Side-chain substitutions in a nanobody modelled against a Clostridium HPr protein

The target is an HPr family phosphocarrier protein from Clostridium.

Target sequence: MIQNYVKINNKTGIHAIPATMITKVAREFEARISMFKSTDYCNACVSTDILSMNLVHGDELLLVAEGYDELQAIEEMKKLIESDFGI

Starting nanobody, numbered sequentially along the chain: QVQLQESGGGLVQPGGSLRLSCSASGSISNPVVVGWYRQALGKQRELVANIFRSGFIEYIDSVKGRFTISRDNAKNMVYLQMNSLKPEDTAVYFCNAIRFDREDYYGYEQYWGQGTQVTVSS

This is the structural model for those sequences.
Amino acid sequence: MIQNYVKINNKTGIHAIPATMITKVAREFEARISMFKSTDYCNACVSTDILSMNLVHGDELLLVAEGYDELQAIEEMKKLIESDFGI
Amino acid sequence: QVQLQESGGGLVQPGGSLRLSCSASGSISNPVVVGWYRQALGKQRELVANIFRSGFIEYIDSVKGRFTISRDNAKNMVYLQMNSLKPEDTAVYFCNAIRFDREDYYGYEQYWGQGTQVTVSS
Repeated sequence: MIQNYVKINNKTGIHAIPATMITKVAREFEARISMFKSTDYCNACVSTDILSMNLVHGDELLLVAEGYDELQAIEEMKKLIESDFGI
Repeated sequence: QVQLQESGGGLVQPGGSLRLSCSASGSISNPVVVGWYRQALGKQRELVANIFRSGFIEYIDSVKGRFTISRDNAKNMVYLQMNSLKPEDTAVYFCNAIRFDREDYYGYEQYWGQGTQVTVSS
């Protein structure tokens, strides 16, 4: 299990399109990927859970991965989550 | 069927110490994270400290250097050592655990204790 902090840089936050992109990338890894923000948490593979966290521009969250590909999972998820999602 | 039980709360003077304990009953084995939250009268519940399965630890800024979260894997216990207590630490303290759901690969199970009162007053 490894973890890293990530920051939401997308100016419109994590709405349905970014949430779907996060879910699609997270499901490519065997590692279980979780996101924690203060009192809230979610499975990165479940878009409705991601949306329920109400992630906005400037939010910081802890990304957690556990599995044989956990290093690649954290690296790719951090790149995606900190991106502008190509929008 | 899983329950978390807190103990160690009480009344203490400013500058004093308390040690909170959290035990899991039932089938909580190998949680992703176990943590302490607190709720002061008229306020929302806030994180105090988390300890992850990896050994990674988080604290909120107001308790860093004063509080220490730890675990005893042999006893399935998590502790919060609270030193240099201040009146603003007065709250109900809750133990929380999160684990992966055993039947739903993408699911989580979250558990809360009933809470233990910590009162810091002269």

Every structure and effect described here is computed, with each outcome resting on a prediction of the interface and none on measurement.

Our model estimates that Y106Q, in the binder's CDR3, greatly diminishes binding relative to the starting design. Y106 lies against target N43 and C45, and its backbone hydrogen bonds to N43. Glutamine retains that backbone, yet the candidate cannot be placed reliably on the target, which suggests that the broad aromatic ring matters here.

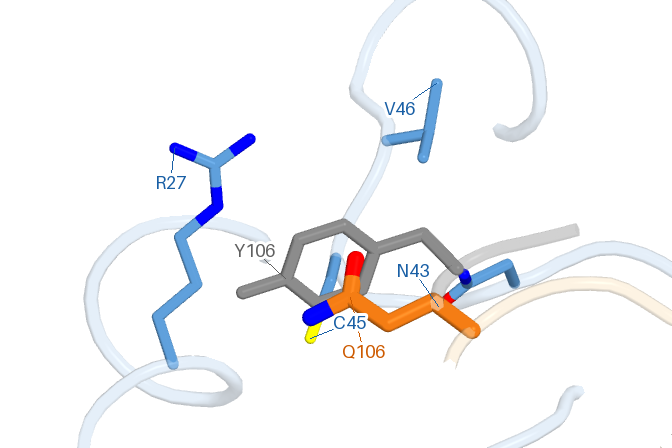
Y106Q beside target R27, N43, C45 and V46, with the old side chain in gray, the new one in orange and target residues in blue. Here and below, any dashes link polar atoms that lie close in one sampled model; only those that persist from model to model count as bonds in the text.

Pairing F56D in CDR2 with F100S in CDR3 is predicted to give a far worse binder. F56 covers the target's strand residues Q3, Y5 and L62, while F100 rests on target R32. Both rings give way to short polar groups, and no dependable complex emerges. Lost nonpolar contact is a likely cause, though the two effects cannot be separated.

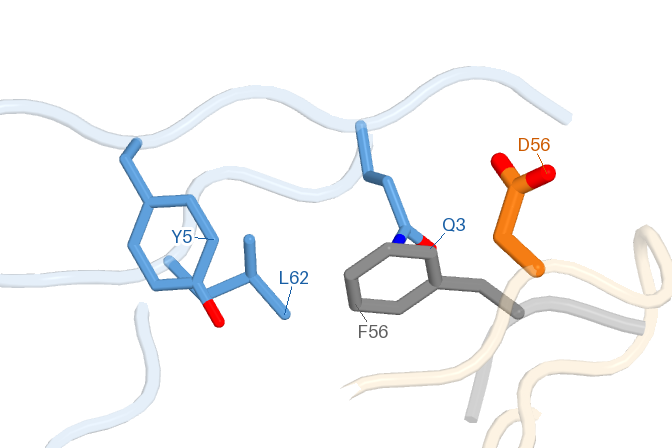
F56D with target Q3, Y5 and L62.

After S54Q in CDR2, the binder is expected to hold the target more loosely than the running best, still the starting design. S54 touches target M1 and hydrogen bonds to Q3. Glutamine can also form hydrogen bonds, but its greater length may suit this close approach poorly. Its contacts are unknown because the binding geometry is uncertain.

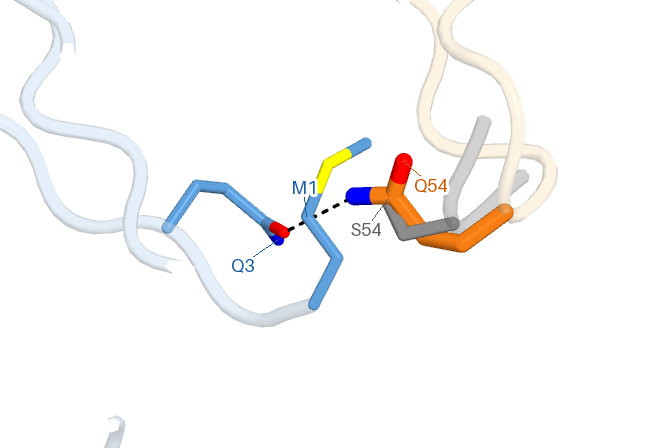
S54Q with target M1 and Q3.

Carrying R53S in CDR2, the binder is severely impaired in predicted binding relative to the running best. R53 lies along target M1 and forms a salt bridge with E66. Serine has neither the reach nor the positive charge to do the same, which plausibly explains why the model finds no convincing arrangement.

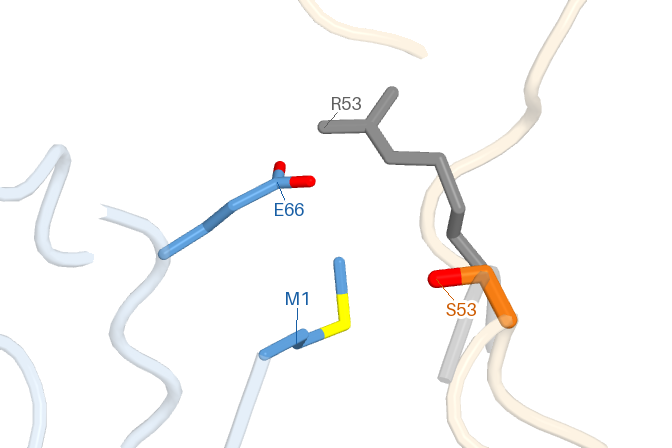
R53S with target M1 and E66.

We estimate that F52M, also in CDR2, sharply reduces binding. F52 sits on a hydrophobic patch formed by the target's strand residues F36, L62 and V64. Methionine is nonpolar too, but the candidate has no well-defined position on the target. Hydrophobicity alone appears insufficient, and the patch may need a flat, rigid ring.

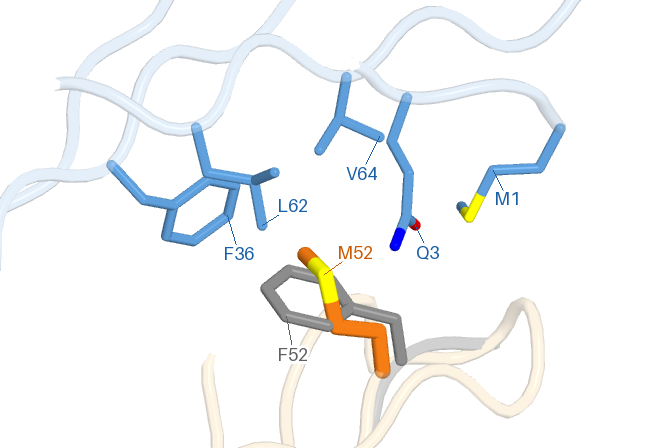
F52M with target M1, Q3, F36, L62 and V64.

The CDR3 substitution Y105L is, by prediction, probably a neutral change. Y105 rests against target R32 and hydrogen bonds to the backbone of E30. Leucine gives up both interactions, while its own backbone forms a hydrogen bond to R32. The tyrosine therefore seems replaceable, but with no gain the running best keeps it.

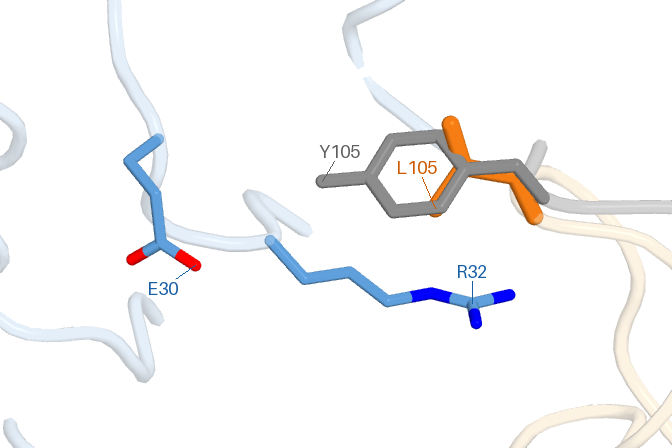
Y105L with target E30 and R32.

With R53Y and F100S together, the modelled binder grips the target far more loosely than the running best does. Tyrosine offers bulk at position 53 but cannot form the salt bridge to target E66, and serine removes the ring that meets R32. No trustworthy complex results, and either loss could be responsible.

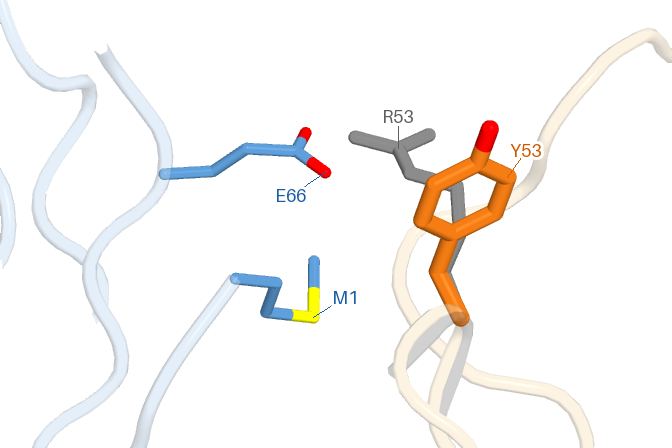
R53Y, laid onto the earlier design's pose, with target M1 and E66.

Carrying F56W in CDR2 and Q110G in CDR3, the binder is essentially unchanged in predicted binding. Tryptophan covers target Q3, Y5 and L62 as phenylalanine does. Glycine gives up most of the contact between Q110 and target Y41, and binder Y106 loses its backbone hydrogen bond to N43. A larger ring seems to fit at position 56, although opposing effects could be cancelling. Neither substitution is kept.

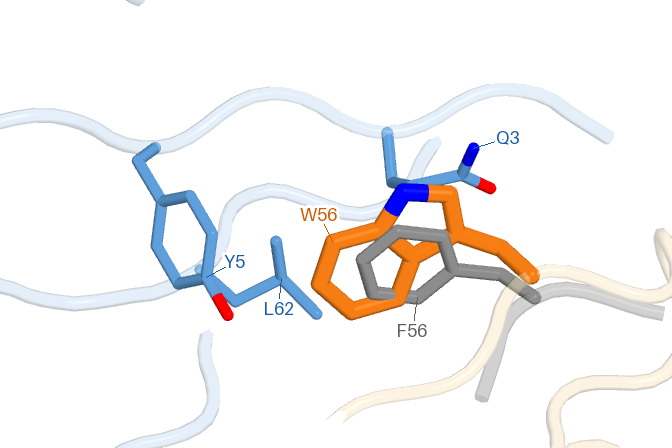
F56W with target Q3, Y5 and L62.

Our model indicates that the adjacent CDR3 substitutions F100L and D101S strongly diminish binding. F100 lies against target R32, which D101 only grazes. The candidate, whose placement is unresolved, lacks both an aromatic face and a negative charge near that arginine. Either could matter, since arginine can stack on rings and attracts acidic groups.

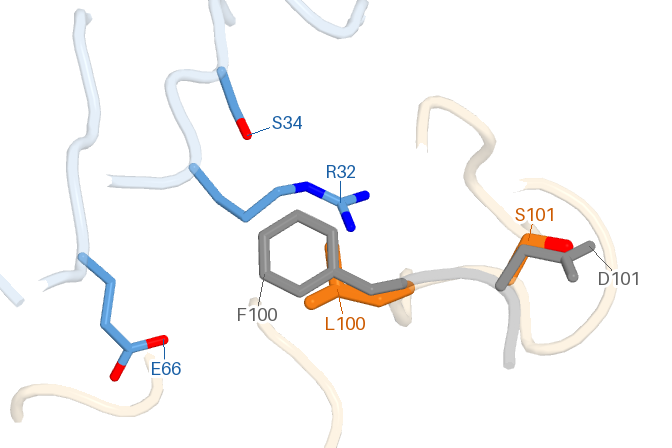
F100L and D101S with target R32, S34 and E66.

Combining F56L in CDR2 with Y105W in CDR3 yields what is computed to be a much poorer binder, with no reliable docking geometry. Leucine may cover target Q3, Y5 and L62 less well than a ring does, and tryptophan may be too large for the tyrosine's place beside E30 and R32. This candidate cannot distinguish those explanations.

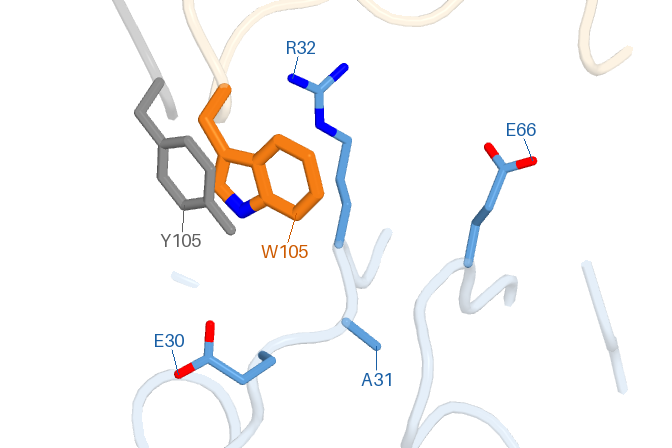
Y105W with target E30, A31, R32 and E66.

After F100Y in CDR3, the binder is predicted to hold the target much more tightly than the running best does. The ring stays against target R32, and the added hydroxyl hydrogen bonds to E66. Binder Y105 loses its bond to the E30 backbone, evidently at little net cost. Tyrosine seems to suit this polar part of the sheet by adding a hydrogen bonding group without sacrificing the ring. This candidate becomes the running best.

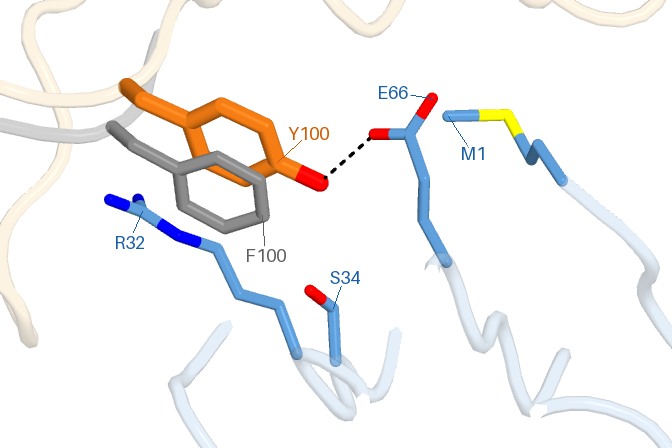
F100Y with target M1, R32, S34 and E66.

Carrying V32T in CDR1, the binder is heavily impaired in predicted binding against the new running best. V32 makes only glancing contact with target M1 and F36, which hardly explains so large an effect. Threonine has a similar shape, so its hydroxyl may be unwelcome in nonpolar surroundings or may disturb the loop. The model offers no credible complex in which to check this.

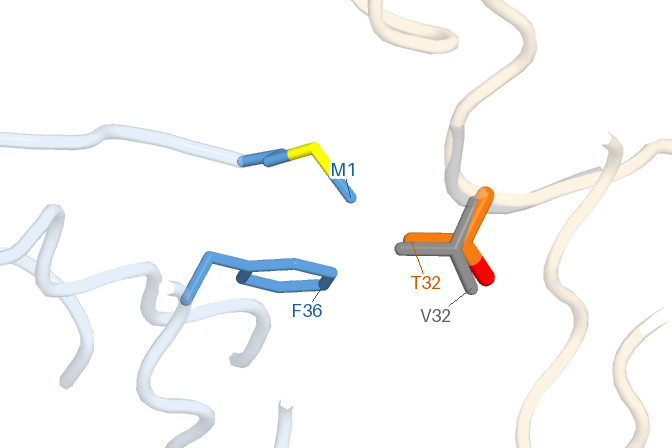
V32T, laid onto the earlier design's pose, with target M1 and F36.

The model estimates that Y105H in CDR3 weakens binding. Histidine keeps the backbone hydrogen bond that Y105 now makes to target R32 and bonds to the E30 backbone, but no longer lies against R32. Elsewhere in the binder, D101 gains a backbone hydrogen bond to R32, framework L47 meets S38, and Y106 trades contact with N43 and V46 for R27. Y108 loses its hydrogen bond to S34. Since leucine also gave up the R32 packing without penalty in the starting design, this wider rearrangement may be the cause.

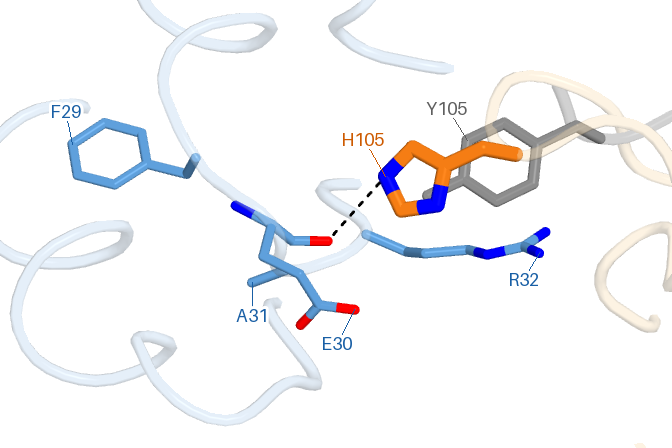
Y105H with target F29, E30, A31 and R32.

F52V in CDR2 probably makes a far worse binder, according to the prediction. Valine is much shorter than phenylalanine and is unlikely to span target F36, L62 and V64. As with methionine, the model cannot settle on a complex, again suggesting that this patch needs a ring.

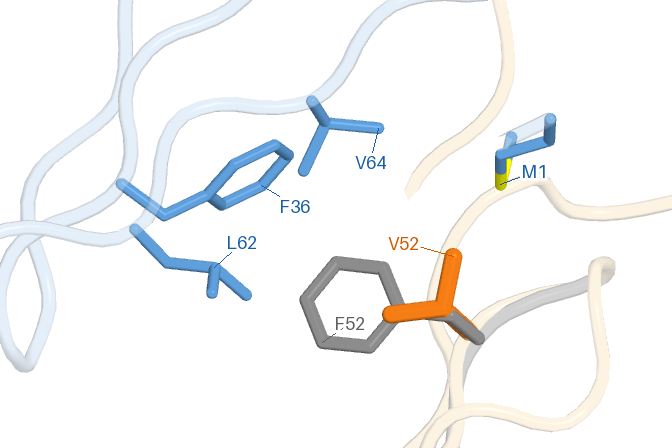
F52V, laid onto the earlier design's pose, with target M1, F36, L62 and V64.

After Y100G in CDR3, the binder's expected hold on the target is far looser than that of the running best. Glycine removes both the ring against target R32 and the hydroxyl bonded to E66, and may make the loop more flexible. The binding mode becomes uncertain, as in the earlier candidates lacking an aromatic residue here, but this time the substitution acts alone.

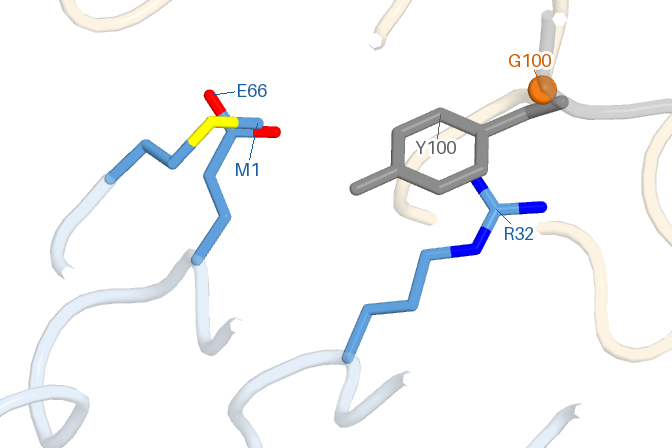
Y100G with target M1, R32 and E66.

Carrying F52W in CDR2, the binder is impaired in modelled binding, though less severely than with methionine or valine. Tryptophan still covers target F36, L62 and V64. However, binder V33 loses contact with F36, while I98 gains it and W112 meets target T39. The larger ring appears to preserve the binding mode while unsettling the neighbouring fit, so F52 stays.

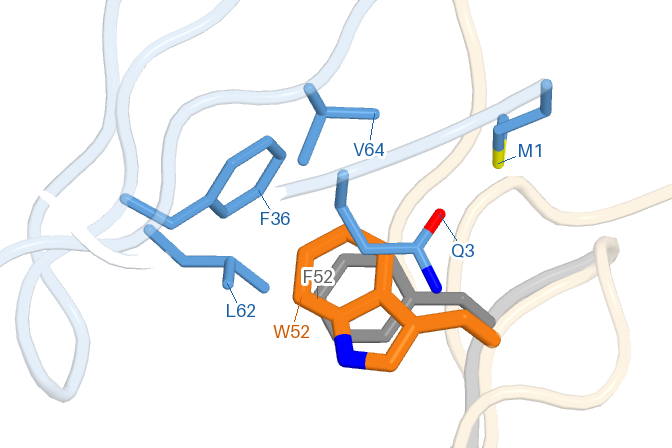
F52W with target M1, Q3, F36, L62 and V64.

Our model estimates that Q110R in CDR3 boosts binding. Like glutamine, arginine lies against target Y41, but it also hydrogen bonds to the backbone of the loop residue T39. Binder Y108 gains packing against S34 as well. The longer side chain plausibly helps by bringing a hydrogen bond donor within reach of the loop. Q110R joins F100Y in the running best.

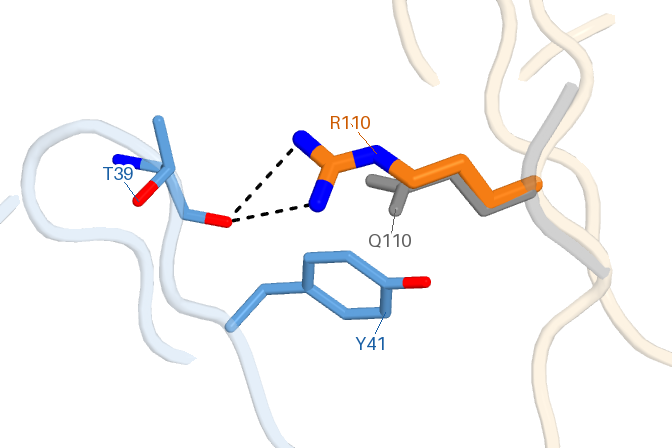
Q110R with target T39 and Y41.

Together, V32I in CDR1 and Y108M in CDR3 give what is predicted to be a better binder. Isoleucine makes fuller contact with target M1 and F36 than valine does. Methionine retains the tyrosine's packing against S34, Y41, C42 and N43 but gives up its hydrogen bond to S34. Binder Y100 now touches and hydrogen bonds to S34, leaving E66, and Y106 exchanges packing on N43 for a backbone hydrogen bond to it. Closer nonpolar contact and this reshuffling could both contribute, so neither substitution can be credited alone. Both are kept.

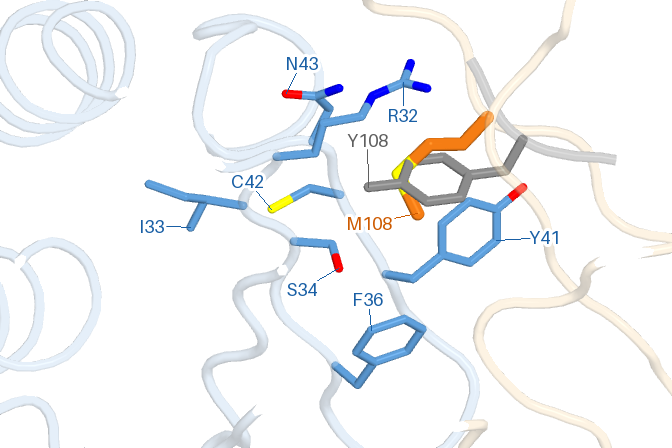
Y108M with target R32, I33, S34, F36, Y41, C42 and N43.

The best design overall carries V32I, F100Y, Y108M and Q110R. It is predicted to bind far better than the starting nanobody, and its interface is modelled with confidence.

Final sequence: QVQLQESGGGLVQPGGSLRLSCSASGSISNPIVVGWYRQALGKQRELVANIFRSGFIEYIDSVKGRFTISRDNAKNMVYLQMNSLKPEDTAVYFCNAIRYDREDYYGMERYWGQGTQVTVSS

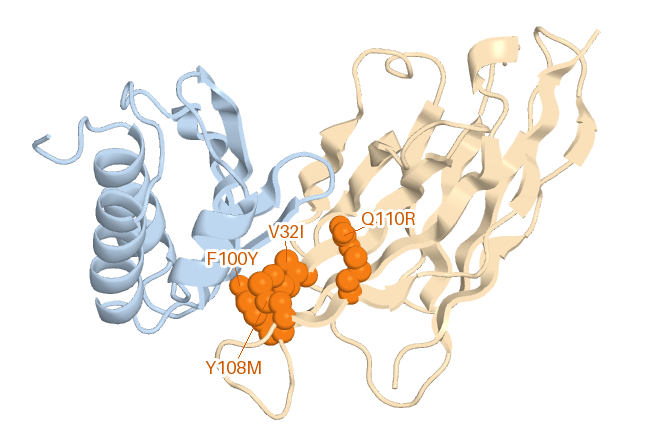
The final complex, with the target in pale blue, the binder in pale orange and side chains that differ from the start as orange spheres.

Against this target, the predictions favor a binder that covers the exposed strands with nonpolar side chains and meets the nearby polar groups at the right distance. In CDR2, they favor phenylalanine at position 52 over target F36, L62 and V64, arginine at 53 for E66, and the small serine at 54 for Q3. An aromatic residue at 56, over Y5 and L62, also appears preferable, although that position was never changed alone. In CDR1, they favor a nonpolar residue at 32 beside target M1 and F36.

In CDR3, the clearest predicted gain comes from tyrosine at 100, with its ring against target R32 and its hydroxyl available to E66 or S34. The predictions also favor tyrosine at 106 near target N43 and C45, and arginine at 110 across Y41 to the T39 backbone. Position 108 accommodates methionine, at least alongside I32, and position 105 tolerates leucine in the starting design, though histidine fares worse in a later one.

The changes the predictions argue against are removing the rings at 52, 100 or 106, enlarging the ring at 52, losing the arginine at 53, lengthening the side chain at 54 and introducing a polar group at 32.